The target was a bacterial pyridoxamine 5'-phosphate oxidase family protein.

Target sequence: MLSEAVKNLLNEQLWYIATFSDEPNAVPVGFKMVSDDEKLIVGDVFMETTAKNIQATGKAAVSVCNPATSEGYQIKGSAEYLSEGPVVDMLKKVAAEKFGGALAAKGAVVITPEKVIVTTPGPDNKKEL

Starting antibody Fv, numbered sequentially along each chain: VH: QVQLQESGPGLVAPSQSLSITCTVSGFSLTSSAINWVRQPPGKGLEWLGMIRIGGSEEYNSALKSRLSISKDNSKSQVFLKMNSLHTDDTARYYCARQSFFIIDYWGQGTTVTVSS VL: DIVLTQSPASLSASVGETVTITCRASGNIGFMLAWYQQKQGKSPQLLVYYDDVLADGVPSRFSGSGSGTQYSLKINSLQPDDFGSYYCQHLQTPPLTFGGGTKLEIK

Predicted complex (target, then binder):
Amino acid sequence: MLSEAVKNLLNEQLWYIATFSDEPNAVPVGFKMVSDDEKLIVGDVFMETTAKNIQATGKAAVSVCNPATSEGYQIKGSAEYLSEGPVVDMLKKVAAEKFGGALAAKGAVVITPEKVIVTTPGPDNKKEL
Amino acid sequence: QVQLQESGPGLVAPSQSLSITCTVSGFSLTSSAINWVRQPPGKGLEWLGMIRIGGSEEYNSALKSRLSISKDNSKSQVFLKMNSLHTDDTARYYCARQSFFIIDYWGQGTTVTVSS
Amino acid sequence: DIVLTQSPASLSASVGETVTITCRASGNIGFMLAWYQQKQGKSPQLLVYYDDVLADGVPSRFSGSGSGTQYSLKINSLQPDDFGSYYCQHLQTPPLTFGGGTKLEIK
Repeated sequence: MLSEAVKNLLNEQLWYIATFSDEPNAVPVGFKMVSDDEKLIVGDVFMETTAKNIQATGKAAVSVCNPATSEGYQIKGSAEYLSEGPVVDMLKKVAAEKFGGALAAKGAVVITPEKVIVTTPGPDNKKEL
Repeated sequence: QVQLQESGPGLVAPSQSLSITCTVSGFSLTSSAINWVRQPPGKGLEWLGMIRIGGSEEYNSALKSRLSISKDNSKSQVFLKMNSLHTDDTARYYCARQSFFIIDYWGQGTTVTVSS
Repeated sequence: DIVLTQSPASLSASVGETVTITCRASGNIGFMLAWYQQKQGKSPQLLVYYDDVLADGVPSRFSGSGSGTQYSLKINSLQPDDFGSYYCQHLQTPPLTFGGGTKLEIK
């Protein structure tokens, strides 16, 4: 599902996660990773609306872009919120290593990619990969 | 209920190829990666390789030239092929599910004997 | 490739004793270490993931610990059902290699 180019951009750039229930919501997220099985994982430290929307609709999109080159993608998929389990355990380990205990994960958003859409300006713009 | 089941040829002659099928149920191959592991009689576990949800593969460095892993998501099947068999390839072969960085469910394994 | 050196290769202990099995990695694997139990004739079963988190249904007398390159599985108050083989595995980066195993015999 995710090409090496898409994974490289996801690893290097800030993600913007879009969710909805009654209205759209879009926020930047920095506590994020791509798993070896190609899921998008976002750690919940301070989430409110994003978590509520995912629990209500089970859907999310991630926009990622290199601002220097304009290379960009939109990743759409199903989403779930988890307050416990192996993903949350992993995020707690990551937080302890990277943030020195200053931040703690209380949950995780897990997005299973279903569509990847090119947002890079040019002839491939809006093509589904 | 998550299940994985290996099906293989049992007995294979040296220099020929091995083909094993892992059939999964209770989860989708579009949601989890699959690992292949073998265990020679009386010996330890040896990681052979994996296939990710998007179809990219990784292999044991020493065996890479002889291995290929593929899958058919619609049939819930993952395939292991090993060429140029030696008697040293006699082992029980397992497939196992990987979610994130955890290998949590294993098949029962299938025994393959390489003998003339 | 990261090599896991597991020791001891075999161990005999009595019911009620406490045993420790070690796993040493040739490179830093952080918390990406798992422990498996394999009973005779059965498939491996996950015991511990992320070096010290117990898998569901695993008794609290099992515990993992470690840092960087040195890891341990401790079994307090051995029960008859605990004998079998134990393996460590790293999941840091492929190849996802296993340790050589430890056979635990109750005596």

All structures and binding changes were computed rather than measured, and reflect how a model rated each variant's predicted interface.

The first candidate, VH G54->T in CDR-H2, left predicted binding essentially unchanged. Glycine had hydrogen-bonded to target E38 through its backbone. Threonine also bonded to E38 and rested against target M1, while VH R52 gained a salt bridge to E38 and VL Y49 lost its packing against target D89. The changes brought no net benefit, and the starting design remained the current lead.

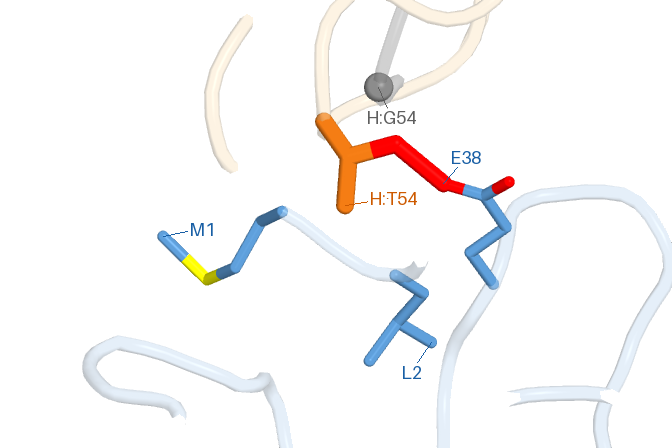
VH G54->T beside target M1, L2 and E38, with the old side chain gray, the new one orange and target residues blue. The close-ups each come from a single predicted structure, whose polar contacts are dashed; the text goes by what most predictions agree on, which may be fewer bonds.

VH S31->T + VL Y50->N gave a far poorer predicted binder. The serine, in CDR-H1, had made a backbone hydrogen bond to target K39, and the tyrosine, in CDR-L2, had covered P86, D89, M90 and K93 on a target helix. The model could not place this candidate reliably. Losing the broad ring was a plausible cause, but the pair could not separate the replacements.

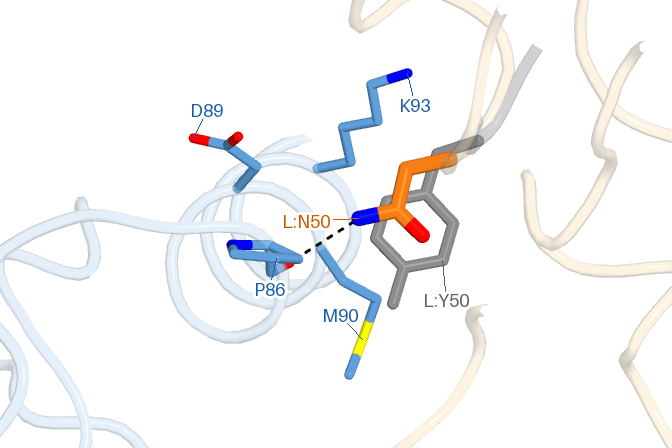
VL Y50->N with target P86, D89, M90 and K93.

With VH S31->H, the modelled interface improved. Histidine kept the backbone hydrogen bond to target K39 and also lay against T112 on a target strand. The larger side chain apparently reached surface that serine had left uncovered. This candidate became the current lead.

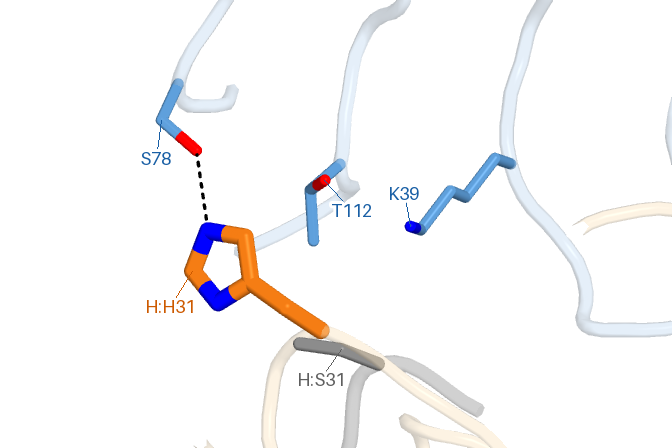
VH S31->H near target K39, S78 and T112.

VH S56->E, in CDR-H2, was predicted to diminish binding sharply. Serine had hydrogen-bonded to target E38, whereas the glutamate candidate had no dependable bound arrangement. Exchanging a small hydrogen-bond donor for a negative charge beside E38 probably turned attraction into repulsion.

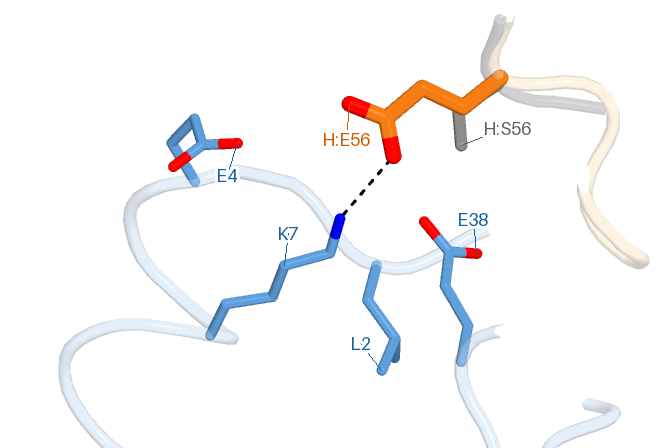
VH S56->E among target L2, E4, K7 and E38.

The candidate carrying VH H31->L + VL F31->D was expected to be a much weaker binder. It gave up the histidine that touched target T112 and the CDR-L1 phenylalanine that lay across target M90, K93, V94 and E97, and its placement became uncertain. Aspartate seemed ill suited to a partly hydrophobic patch bordered by a glutamate, although the leucine could also have contributed.

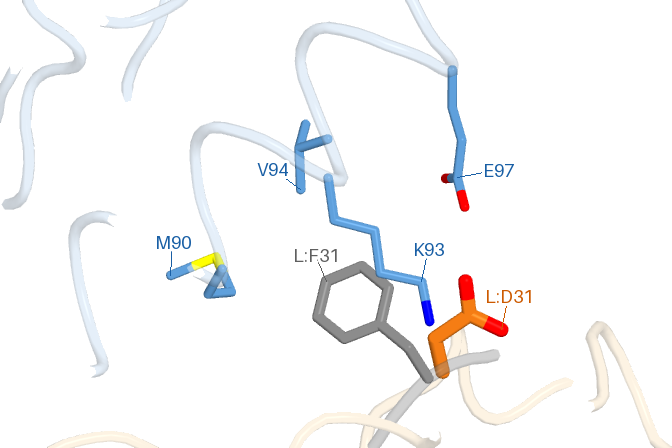
VL F31->D facing target M90, K93, V94 and E97.

The modelled interface deteriorated severely with VL Y50->R. Tyrosine had spread over target P86, D89, M90 and K93; with arginine, no trustworthy complex emerged. Although arginine might have paired with D89, it probably could not reproduce the ring's flat fit against proline and methionine, and it brought positive charge toward K93.

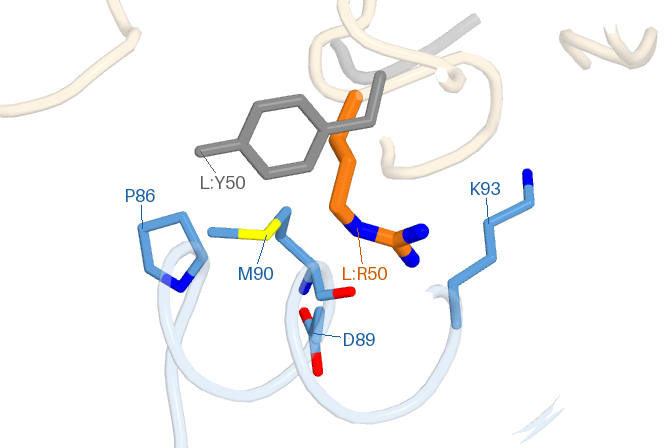
VL Y50->R with target P86, D89, M90 and K93.

VL L96->I, in CDR-L3, produced a better predicted binder. Leucine had only grazed target D36, and isoleucine made no consistent target contact. Elsewhere, VH F100 gained backbone-to-backbone hydrogen bonds with target D36 and D37, and VH I53 settled against D37, although VH R52 lost a salt bridge to D36. The benefit therefore seemed indirect, perhaps because the differently branched side chain reseated the neighboring CDR-H3. It was carried forward into the current lead.

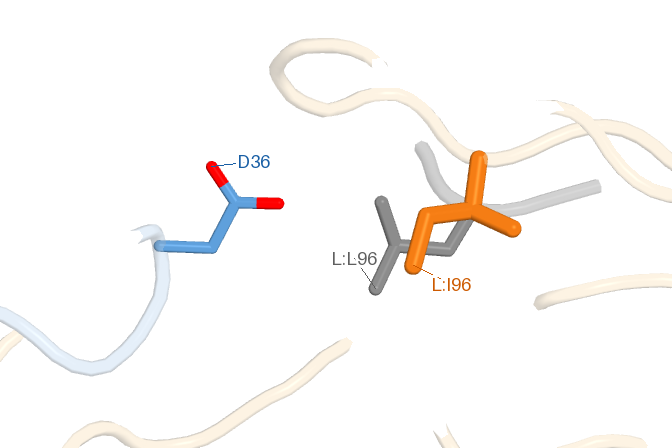
VL L96->I near target D36.

VH S32->N + VL V53->N was predicted to boost binding. In CDR-H1, serine had brushed target D37, and asparagine only lightly touched D37 and K39. In CDR-L2, valine had made glancing contact with target D89 and K93, whereas asparagine sat against D89 and hydrogen-bonded to K93. VL Y50 also gained a backbone hydrogen bond to K93. An amide plausibly suited these charged neighbors better than valine, but neither replacement was tested alone, so both shared the credit and entered the current lead.

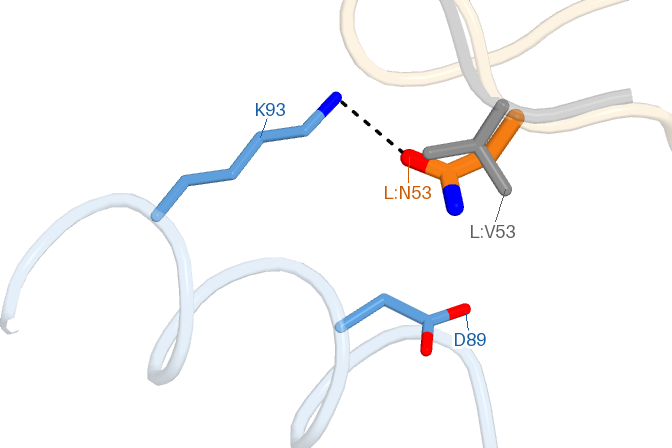
VL V53->N alongside target D89 and K93.

Next, VL D52->M yielded a poorer predicted binder. The CDR-L2 aspartate had formed a salt bridge with target K93, which methionine hardly reached. An uncharged side chain had little to offer the lysine's positive tip, which likely explained the decline.

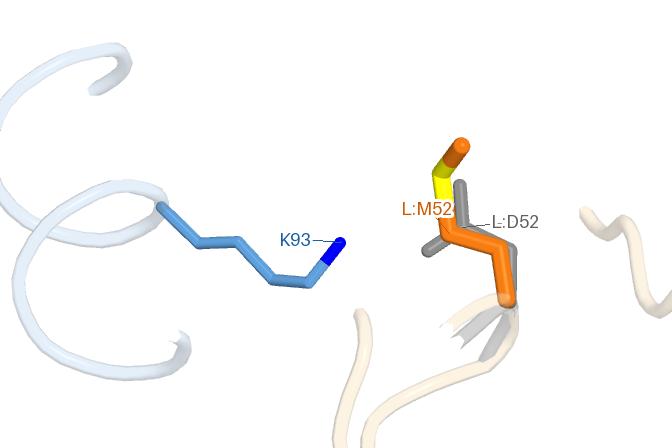
VL D52->M next to target K93.

VH R52->L was expected to weaken binding greatly. This CDR-H2 arginine had hydrogen-bonded to the target D36 backbone, lain along D37 and E38, and formed a salt bridge with E38. Leucine retained only a faint contact with D36. The bonds from VH S56 to E38 and from the VH F100 backbone to D36 also disappeared, and new bonds to D36 from VH Q98 and VH F101 did not compensate. The acidic stretch appeared to need arginine's reach and charge, despite the like charge of target K7 nearby.

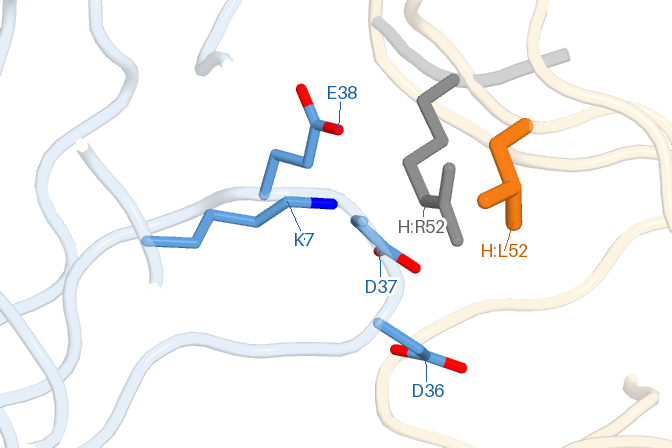
VH R52->L with target K7, D36, D37 and E38.

VH N32->K made no appreciable difference to the modelled interface. Asparagine had only skimmed target D37 and K39. Lysine placed its charge near K39 and formed no salt bridge with D37. The position seemed too loosely engaged for this to matter, and the current lead kept asparagine.

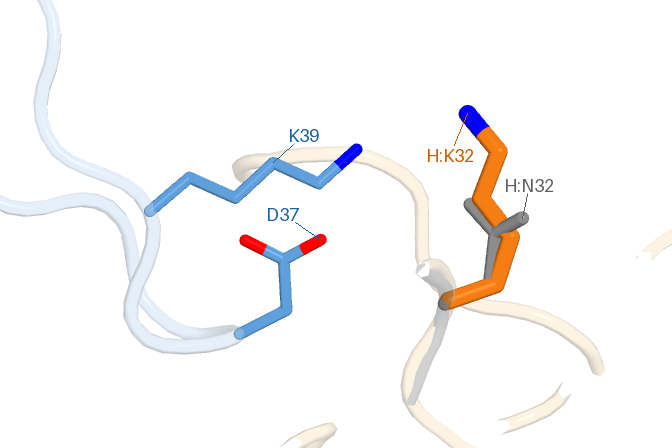
VH N32->K near target D37 and K39.

With VL F31->M, the candidate was a far poorer predicted binder. The phenylalanine's contacts with target M90, K93, V94 and E97 shrank to a slight touch on E97. VL Y50 and VL N53 lost their hydrogen bonds to K93, and VH F100 lost its backbone-to-backbone bond to target D37. Hydrophobicity alone appeared insufficient: the rigid ring probably also steadied the surrounding contacts.

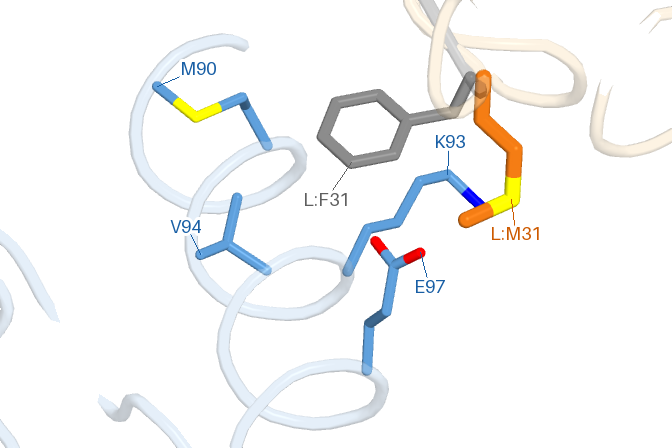
VL F31->M facing target M90, K93, V94 and E97.

Predicted binding held about level with VH G54->L. In the current lead, glycine made a backbone-to-backbone hydrogen bond with target M1; leucine instead leaned against M1 and P113, and VH S56 also met M1. Like threonine earlier, it added contact without advantage, suggesting a tolerant edge of the interface. Glycine was retained.

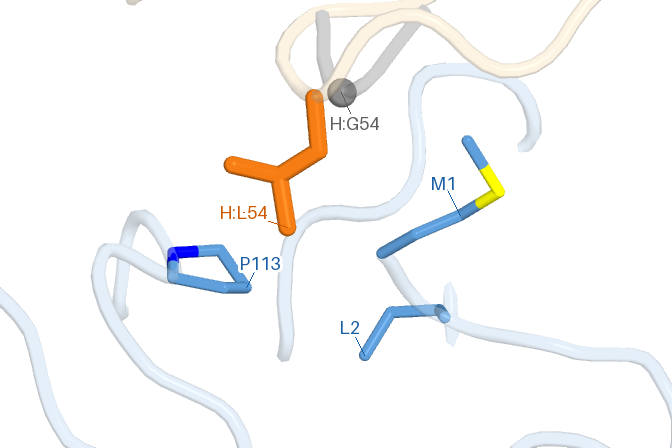
VH G54->L beside target M1, L2 and P113.

VH I53->R + VL Y50->K caused the modelled interface to deteriorate drastically. The CDR-H2 isoleucine had rested on target D37, while tyrosine had covered target P86, M90 and K93 and bonded to K93 through its backbone. The new candidate could not be positioned with confidence. Losing the tyrosine ring fitted the earlier results, but the arginine's share remained unknown.

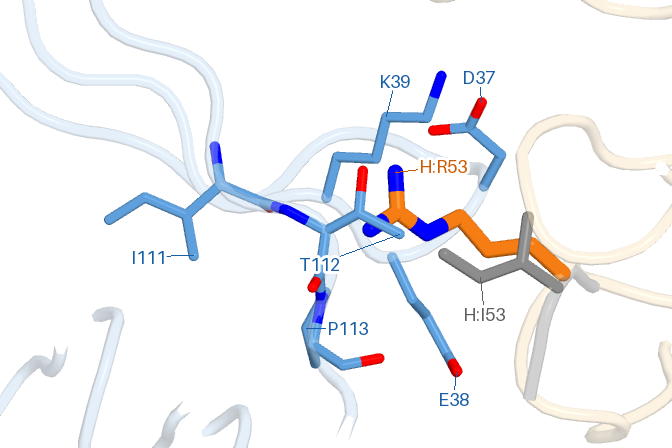
VH I53->R, superimposed on the earlier design's pose, with target D37, E38, K39, I111, T112 and P113.

VH Q98->Y, in CDR-H3, was predicted to diminish binding. Glutamine had scarcely met target D36 and D37, whereas tyrosine pressed against both and hydrogen-bonded to D36. However, VH R52 switched its salt bridge from target E38 to D36, VH I53 lost contact with D37, and VH F100 came away from target S35. The bulky ring seemed to gain its contacts by displacing more useful ones.

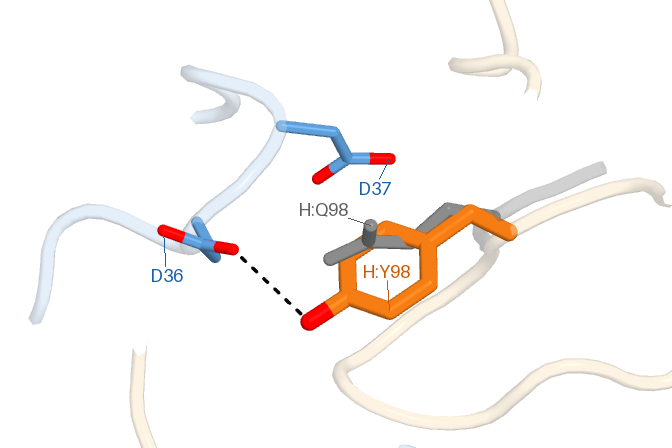
VH Q98->Y with target D36 and D37.

On its own, VL Y50->N was expected to give a weaker binder. Asparagine still touched target M90 and K93, but lost tyrosine's contact with P86 and the backbone bond to K93. The VL N53 bond to K93 and the VH F100 backbone-to-backbone bond to target D37 went too. As with arginine, the missing ring was the likely cause. The drop was milder than with VH S31->T alongside, though the current lead had changed in between.

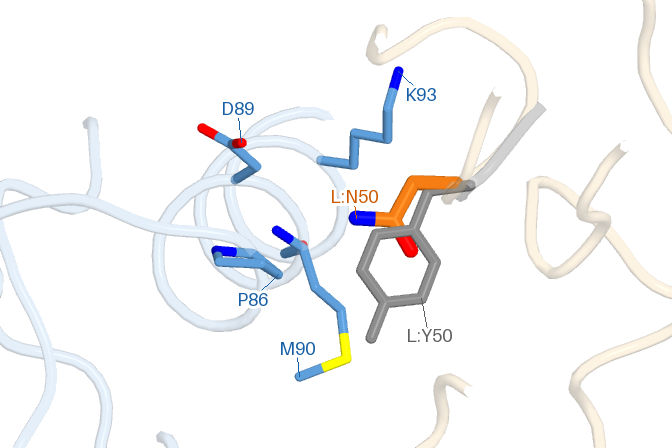
VL Y50->N with target P86, D89, M90 and K93.

VL F31->Y was predicted to diminish binding substantially. Tyrosine kept contact with target K93 and E97 but no longer reached M90 or V94, and VL Y50 and VL N53 lost their hydrogen bonds to K93. The added hydroxyl may have shifted the ring off the hydrophobic patch. Together with the methionine result, this suggested a need for both phenylalanine's shape and its nonpolar character.

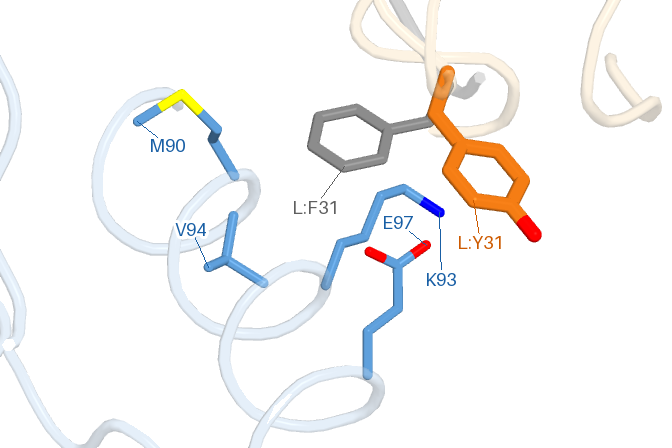
VL F31->Y facing target M90, K93, V94 and E97.

The best design overall combined VH S31->H + VH S32->N + VL V53->N + VL L96->I. It was a far better predicted binder than the starting design, with a confidently modelled interface.

Final sequence: VH: QVQLQESGPGLVAPSQSLSITCTVSGFSLTHNAINWVRQPPGKGLEWLGMIRIGGSEEYNSALKSRLSISKDNSKSQVFLKMNSLHTDDTARYYCARQSFFIIDYWGQGTTVTVSS VL: DIVLTQSPASLSASVGETVTITCRASGNIGFMLAWYQQKQGKSPQLLVYYDDNLADGVPSRFSGSGSGTQYSLKINSLQPDDFGSYYCQHLQTPPITFGGGTKLEIK

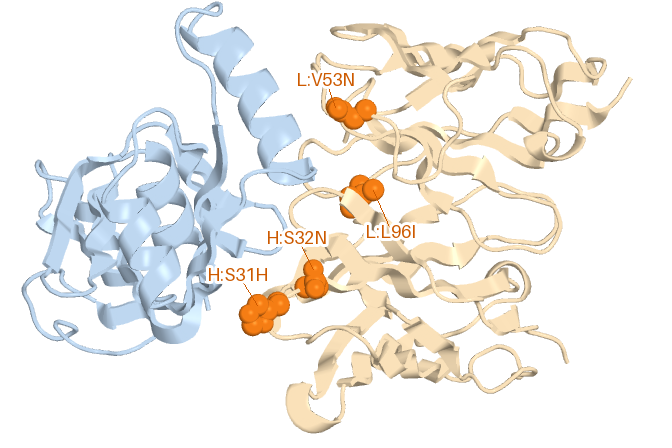
The whole final complex, with the target pale blue, the binder pale orange and side chains that differ from the start as orange spheres.

Along the target helix from P86 to E97, the predictions favored aromatic cover with polar partners beside it. Phenylalanine at VL 31 covered M90 and V94, and tyrosine at VL 50 spanned P86, M90 and K93. Target K93 was served by aspartate at VL 52 and by asparagine at VL 53, the latter supported only as part of a pair. Framework VL Y49 bonded to target D89.

At the target's acidic D36, D37 and E38, the predictions favored arginine at VH 52 and a small hydrogen-bond donor at VH 56. VH F100 bonded to that backbone and lay against target I41, V87 and V110, while VH F101 covered M33 and M90; both looked central, though neither was varied. Histidine at VH 31 extended the interface to target T112, and isoleucine at VL 96 seemed to help indirectly.

VH 32 and VH 54 tolerated the alternatives tried. The predictions argued against replacing VL F31 or VL Y50, even conservatively in the case of F31, removing the charge at VH 52 or VL 52, placing an acid at VH 56 beside target E38, or crowding target D36 and D37 with a large ring at VH 98.